# Designing a minibinder for a Mytilus chromo domain-containing protein

The target was a chromo domain-containing protein from Mytilus, possibly a single domain of it.

Target sequence: MKEGFVTTSEDMKKVVEDIKSKNKRYQTKDRYSEKSKKEGLLYLVKWEGFHEDDSTWEPQSHLDAESMSNFFPAFISFDRLNSAARLFEEVIQQRLRPNNRTISTNLRFDLDMYRYCFNTDESFRIDSVDSLKNLPLSNGWNYKLNKQGYGQIITFPFRLRPKLQMRKIFLRKDDGSVETKYRPIEIVKIISASESF

Starting binder sequence: MLSLAEVKNDPKLKYFLDQLVIAAAQGDSDQLRHTLRESIEKEGPESLSVMIYALQASEVAGASEEQLQILREFIEDFKRRNS

Modelled complex:
């Protein structure tokens, strides 16, 4: 239909604005660093000339103010998107085991991927399968049933909560001593719904 | 040809729209070409709609003429192969 293909400059502005909105920053709740205490905002920085895996969460005081206003989100490869989906499914299937009574589960999940999939840097409520449409999950990700149809199904709603968690690492110095350093790791917590929610 | 709404509501098509615009806006010609080829391979005929909207959005996003020309070339080549 000819009218169904008409797009405007305003339509394209909305597409661009949607993409840029996925570059929002997280306010950490962890005792991450005294550098970020005042504002609590951290920025995921891809360093020019370094691999994407070397990106770091930096406080605003480490960044040029002009560079922050022009951020586009980092490119997300198709392989990364699929790997995130498979990890999510794996963790959900672990939660659906018959003897599992855990209320919440942490999974390592990149927070730029979280912003992309859920269009937010805050807790996200999963009300149905449709809430997860931007993560390419396979059919049956949300249940574990036997041939007779008995088993476990994930209960809606549940919540996702992104956070940075500081991880202690150890580095050996040239003099043989060991240096302790802290590095943020990116986590999404999956939290079961309850009537007290 | 799919409408913009249809592209935005299909997660796979939306993914390619977004990443094409990001690659174009960042000026990474190799990544843009790779993503264009991947879009065509994985989405077939529907990739034409995605590429056209990606060109339009990339222009609004301020992508360089070099990146816009890459998008135009892939669109024209796709049209010729399927006409």
């Amino acid at each position: 239909m000819k009218e169904g293909f008409v797009t405007t400059s305003e339509d394209m502005k909305k597409v661009v604005e949607d993409i840029k909105s996925k570059n929002k920053r997280y306010q950490t709740k962890d005792r991450y660093s005294e550098k970020s205490k005042k504002e609590g905002l951290l920025y995921l920085v891809k360093w020019e000339g370094f691999h994407e895996d070397d990106s770091t969460w930096e406080p605003q005081s480490h960044l040029d103010a002009e560079s922050m206003s022009n951020f586009f989100p980092a490119f997300i490869s198709f392989d990364r998107l699929n790997s995130a989906a498979r990890l999510f499914e794996e963790v959900i299937q672990q939660r659906l085991r018959p003897n599992n009574r855990t209320i919440s589960t942490n999974l390592r999940f990149d927070l730029d991927m979280y912003r992309y999939c859920f269009n937010t840097d805050e807790s996200f409520r999963i009300d149905s399968v449709d809430s997860l449409k931007n993560l390419p999950l396979s059919n049956g990700w949300n249940y574990k049933l036997n041939k007779q149809g008995y088993g476990q199904i994930i209960t809606f709603p549940f919540r996702l909560r992104p956070k940075l968690q500081m991880r202690k690492i150890f580095l050996r110095k040239d003099d043989g001593s060991v240096e302790t350093k802290y590095r943020p790791i990116e986590i999404v917590k999956i939290i079961s719904a309850s009537e007290s929610f | 040809m799919l409408s913009l709404a249809e592209v935005k509501n299909d997660p796979k098509l939306k993914y390619f729209l977004d990443q094409l615009v990001i690659a174009a806006a960042q000026g990474d010609s190799d990544q843009l070409r790779h993503t264009l080829r991947e879009s065509i391979e994985k989405e077939g005929p529907e990739s034409l709609s995605v590429m056209i909207y990606a060109l339009q959005a990339s222009e609004v996003a301020g992508a360089s003429e070099e990146q816009l020309q890459i998008l135009r070339e892939f669109i024209e080549d796709f049209k010729r192969r399927n006409s």

All structures and outcomes here came from computational prediction, and none was measured in an experiment.

## Step 1: K14→Y

The replacement K14→Y, in the binder's second helix, gave a large predicted loss. The lysine had formed a salt bridge with target D18, while also lying near the like-charged target K22. With tyrosine, the binder could not be placed reliably. Exchanging a flexible, positive side chain for a neutral ring may have suited this charged patch poorly. The starting design remained the running best.

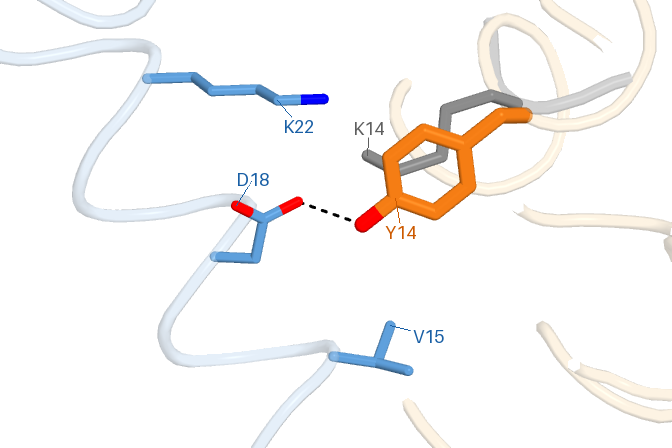
K14→Y beside target V15, D18 and K22, with the old side chain in gray, the new one in orange and target residues in blue. Only one of the repeated predictions is pictured each time, with dashes for its possible hydrogen bonds; the discussion ignores those that don't recur across predictions.

## Step 2: S3→M and Y15→M

With S3→M in the binder's opening loop and Y15→M in helix 2, the modelled interface deteriorated sharply. S3 had only grazed target G4 and F5. Y15 had lain against target F78, L81 and Y116 and hydrogen-bonded to the backbone of target I76 and F78. The variant had no dependable placement and was dropped. Losing the ring seemed the likelier cause, though the replacements were not separated.

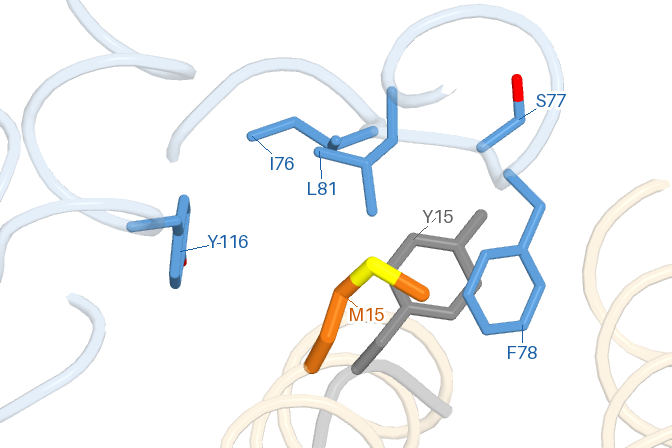
Y15→M with target I76, S77, F78, L81 and Y116.

## Step 3: Y15→H and Q19→M

Y15→H and Q19→M, both in helix 2, were together predicted to be harmless. Histidine preserved the backbone hydrogen bonds, rested against target I76, F78 and L81, and hydrogen-bonded to target Y116. Methionine lost the glutamine's bond to the target I76 backbone but still met target F75 and I76, and reached Y116. A ring at 15 and a long, neutral side chain at 19 apparently sufficed, but the running best stood.

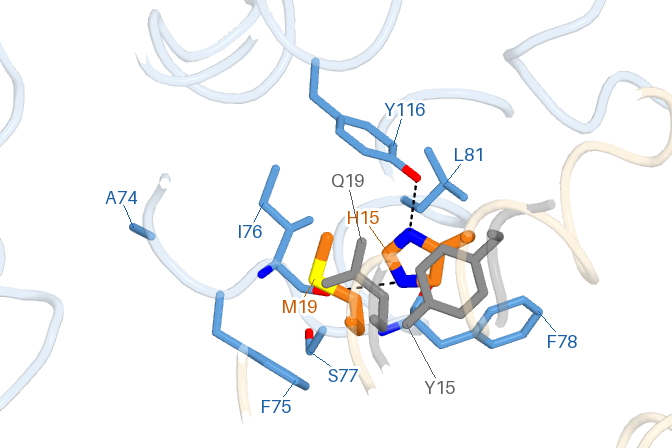
Y15→H and Q19→M amid target F75, I76, F78, L81 and Y116.

## Step 4: L17→F

The helix 2 replacement L17→F left the prediction essentially level. Phenylalanine covered target V15, as leucine had. Elsewhere, binder I22 gained contact with target F72, binder L4 left target T7 and V15, and binder K14 lost its salt bridge. That bridge was evidently dispensable here, so its loss alone might not explain step 1. L17 was retained.

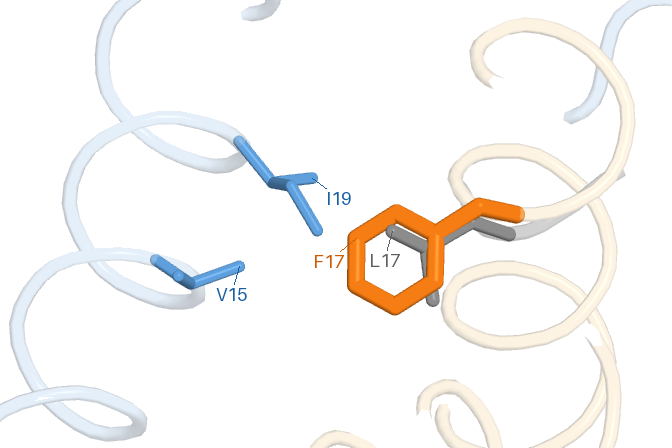
L17→F next to target V15 and I19.

## Step 5: F16→Y

A predicted gain followed F16→Y in helix 2. Both rings made only glancing contact with target F78, and the added hydroxyl found no evident target partner, so the contacts did not explain the result. The design carrying Y16 became the running best.

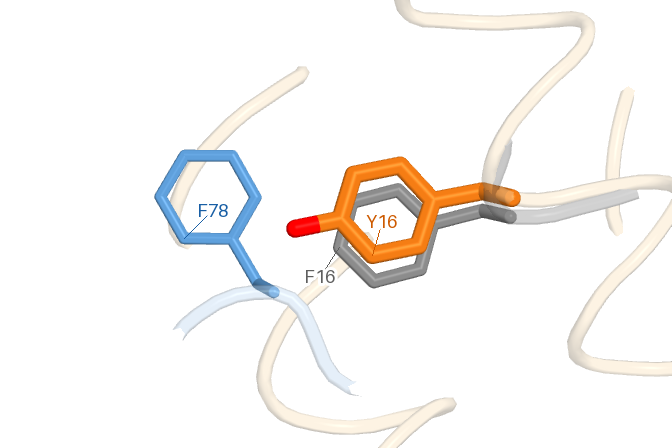
F16→Y near target F78.

## Step 6: Q19→R and V21→N

The helix 2 pair Q19→R and V21→N was predicted to be very harmful. Q19 had rested on target F75 and I76 and bonded to the I76 backbone, while V21 had met target I19. No convincing complex emerged afterwards. Placing a charge and a polar amide against these largely nonpolar surfaces could have been costly, but neither replacement could be singled out. Both were discarded.

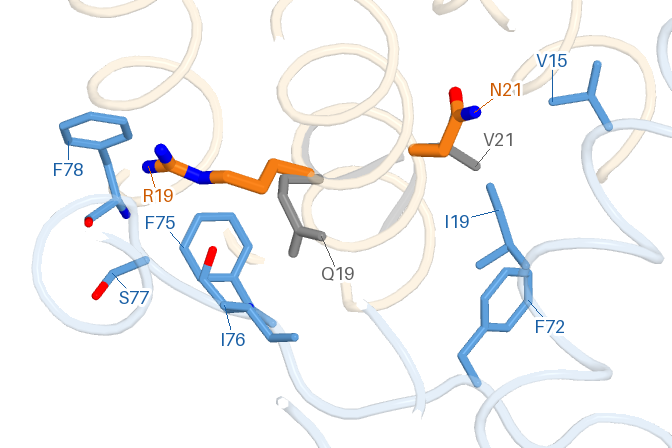
Q19→R and V21→N, with the variant overlaid on the earlier design's pose, near target I19, F72, F75 and I76.

## Step 7: L4→F and A57→V

The modelled interface deteriorated with L4→F in helix 1 and A57→V in helix 4. Phenylalanine kept the leucine's contacts with target M12 and V15 and added T7 and D11. Valine touched target M12 as well as the V15 that alanine had met. Binder L17, however, came away from target V15. The extra bulk may have crowded this patch, and the pair was not carried forward.

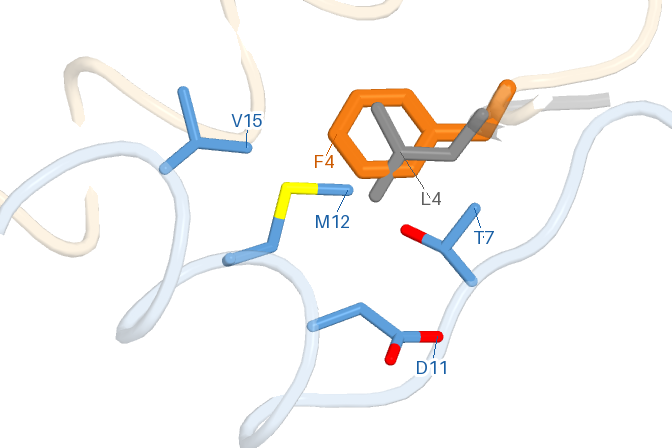
L4→F against target T7, D11, M12 and V15.

## Step 8: S3→E and A57→Y

Combining S3→E in the opening loop with A57→Y in helix 4 brought a large predicted loss. Serine had brushed target G4, whereas glutamate had no lasting partner. Tyrosine reached target M12 in addition to V15, but binder M1 left target F5, binder L4 left target M12, and the K14 salt bridge disappeared. As in step 7, crowding at 57 was plausible but was not isolated. The running best stayed.

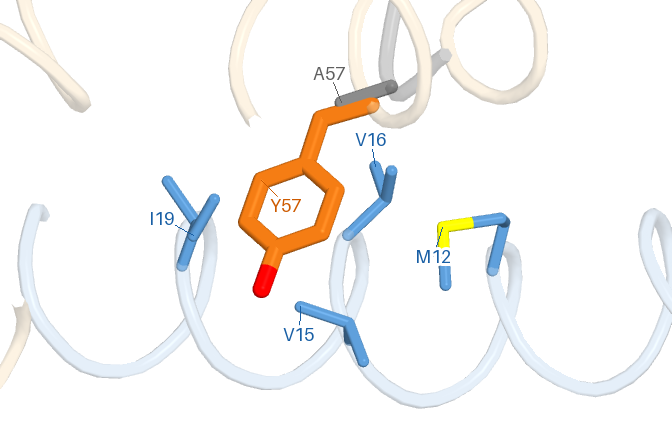
A57→Y facing target M12, V15, V16 and I19.

## Step 9: Y15→F and S39→N

With Y15→F in helix 2 and S39→N in helix 3, the modelled interface improved. Phenylalanine gave up the tyrosine's backbone hydrogen bonds and nestled among target I76, F78, L81 and Y116. Neither residue at 39 engaged the target consistently. The gain came despite binder D18 losing a salt bridge with target K22 and binder E38 approaching the like-charged target D79.

A nonpolar ring may have suited this hydrophobic site better, although an indirect effect of N39 could not be excluded. Both replacements joined Y16 in the new running best.

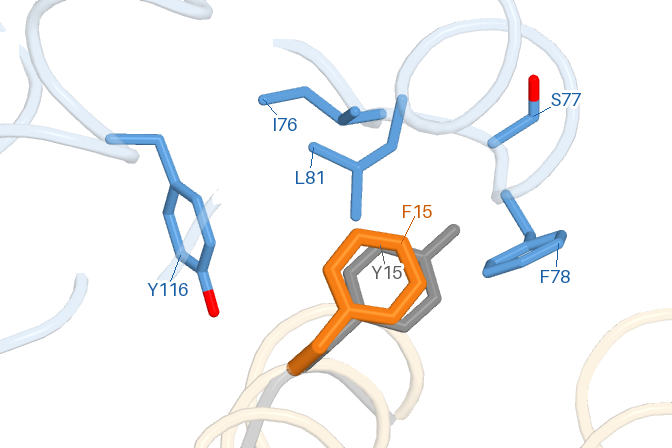
Y15→F among target I76, S77, F78, L81 and Y116.

## Step 10: M1→F and A61→R

M1→F at the binder's N-terminus and A61→R in helix 4 were jointly predicted to be very harmful. M1 had touched target F5, and A61 had sat against target V16 and F72. Neither new side chain held a steady contact, the binder shifted, and its L4 lost target T7, M12 and V15. A long, charged arginine may not have fitted the alanine's nonpolar niche, though F1 could have contributed. Neither was kept.

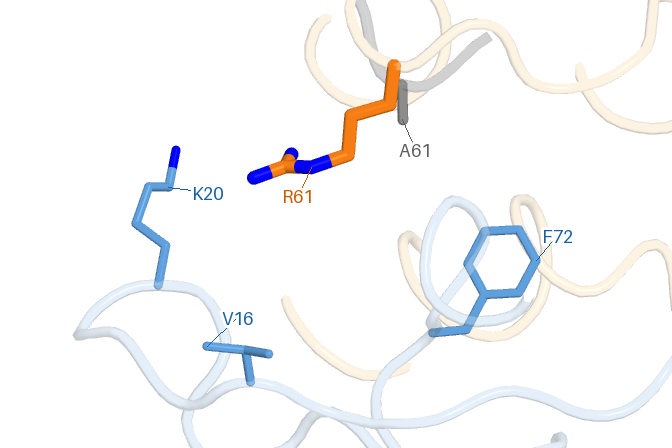
A61→R beside target V16, K20 and F72.

## Step 11: Q56→I

On its own, Q56→I in helix 4 produced a large predicted loss. Isoleucine still touched target M12 but could not reproduce the glutamine's hydrogen bond to target T7. Binder L4, V60 and A61 also lost contact with target T7, M12 and F72, respectively. The amide may have helped to position this side of the binder, and Q56 stayed.

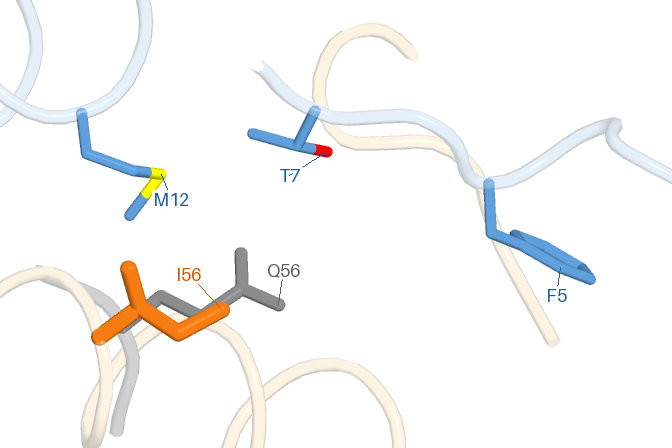
Q56→I near target F5, T7 and M12.

## Step 12: L2→H and Q31→L

Little changed in the prediction after L2→H in the opening loop and Q31→L in helix 3. Binder position 2 had no regular target partner either way, and leucine leaned on target F75 just as glutamine had. A more hydrophobic side chain offered no apparent advantage there, so the running best was unchanged.

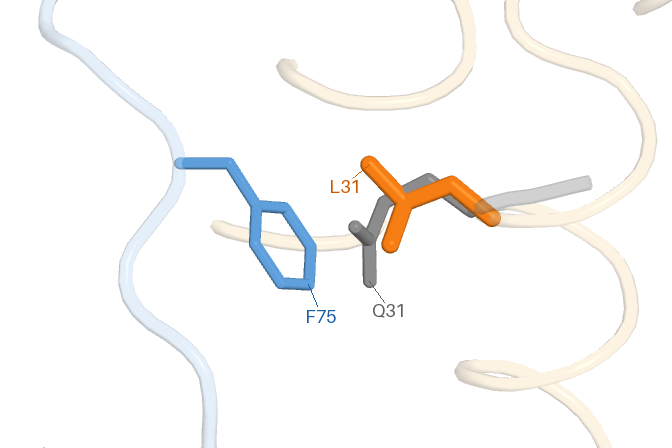
Q31→L beside target F75.

## Step 13: Q19→N

The modelled interface deteriorated severely with Q19→N in helix 2. Glutamine had lain along target F75 and I76 and bonded to the I76 backbone; the asparagine variant could not be positioned with confidence. Asparagine has the same amide on a shorter stem. Since methionine had been tolerated in step 3, reach and packing probably mattered more than the amide itself. Q19 was retained.

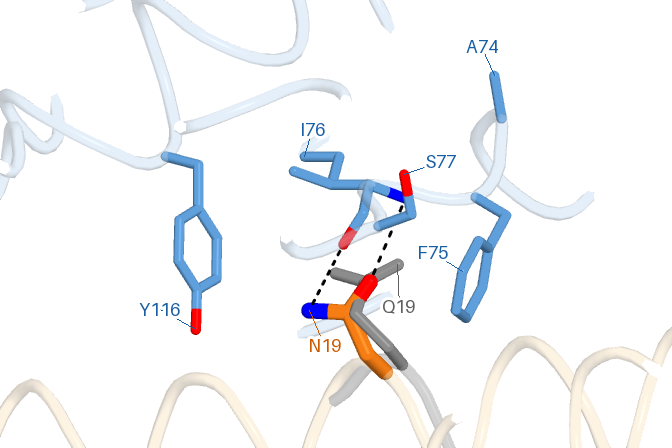
Q19→N with target A74, F75, I76, S77 and Y116.

## Step 14: F15→W

F15→W, also in helix 2, was predicted to be highly harmful. Phenylalanine had fitted between target I76, F78, L81 and Y116, whereas tryptophan left the binder without a trustworthy placement. The site had accepted tyrosine, histidine and phenylalanine, so the fused rings were probably too large. The running best kept F15.

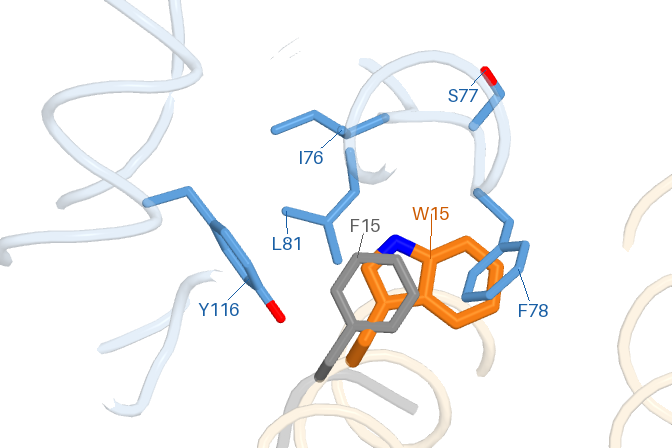
F15→W among target I76, S77, F78, L81 and Y116.

## Step 15: Q31→R

In helix 3, Q31→R was predicted to be harmless. Arginine maintained the contact with target F75 and added a salt bridge to target E52. The new pairing brought no clear benefit, perhaps because water competes well for exposed charges. The replacement was not adopted.

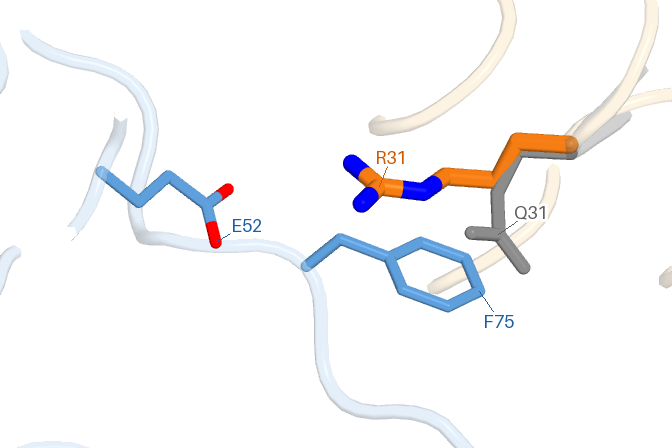
Q31→R with target E52 and F75.

## Step 16: P45→E

The prediction hardly moved with P45→E in helix 4. Neither proline nor glutamate made persistent contact with the target, which was consistent with a position outside the interface. The running best kept its proline.

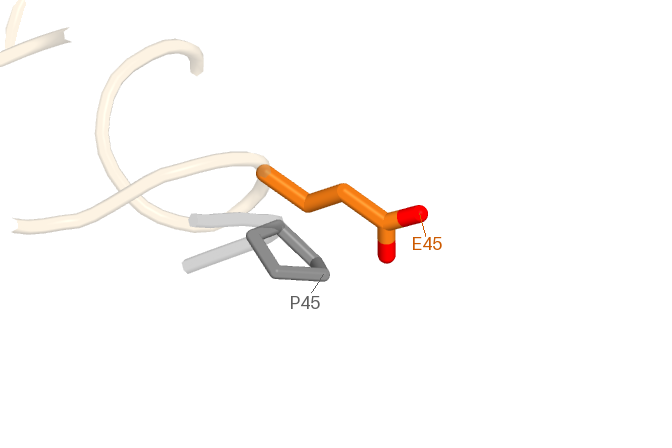
P45→E, with no target residue close enough to be drawn.

## Step 17: Y16→F and K42→R

Y16→F in helix 2 and K42→R in helix 3 together had a neutral predicted effect. Phenylalanine settled against target F78, which tyrosine had only skimmed, and arginine preserved the lysine's contact with that ring. Reversing step 5 thus carried no clear cost here, though either R42 or the intervening replacements might have masked one. Neither change was kept.

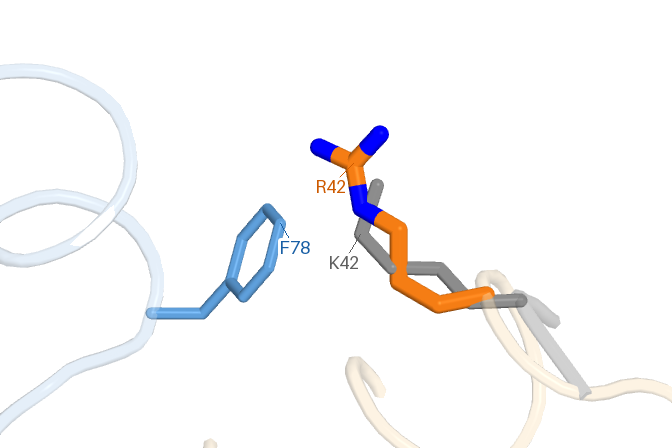
K42→R next to target F78.

## The final design

The best design overall was that of step 9, carrying Y15→F, F16→Y and S39→N. Its interface was modelled with confidence and represented a large predicted gain over the start.

Final binder sequence: MLSLAEVKNDPKLKFYLDQLVIAAAQGDSDQLRHTLRENIEKEGPESLSVMIYALQASEVAGASEEQLQILREFIEDFKRRNS

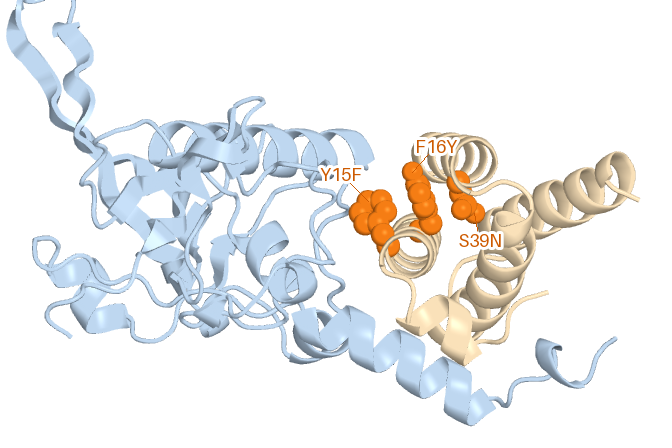
The whole final complex, with the target in pale blue, the binder in pale orange and side chains that differ from the start as orange spheres.

## What the predictions favored

Binder helix 2 carried much of the modelled interface. The predictions favored a single aromatic ring at binder position 15, against target I76, F78, L81 and Y116, with phenylalanine in the best design. Position 19 suited a long, neutral side chain along target F75 and I76. Lysine was preferred to tyrosine at 14, near target D18, and tyrosine at 16 gave a gain that remained unexplained. Binder V21, I22 and A23 supplied nonpolar contacts across target I19, P73 and F75, although none was varied alone.

On the target's T7, M12, V15 and V16 surface, the predictions favored hydrogen-bonding glutamine at binder position 56. Paired replacements also suggested keeping leucine at 4 and small residues at 57 and 61. Binder positions 2, 17, 31, 42 and 45 tolerated the alternatives tried.

The clearest things to avoid, each predicted to be harmful alone, were tyrosine at binder position 14, tryptophan at 15, asparagine at 19 and isoleucine at 56. Methionine at 15, arginine at 19, asparagine at 21 and added bulk at 4, 57 or 61 were suspect only from paired changes. Extra contacts did not guarantee a predicted gain; side chains matched to their sites in size and reach appeared to matter more.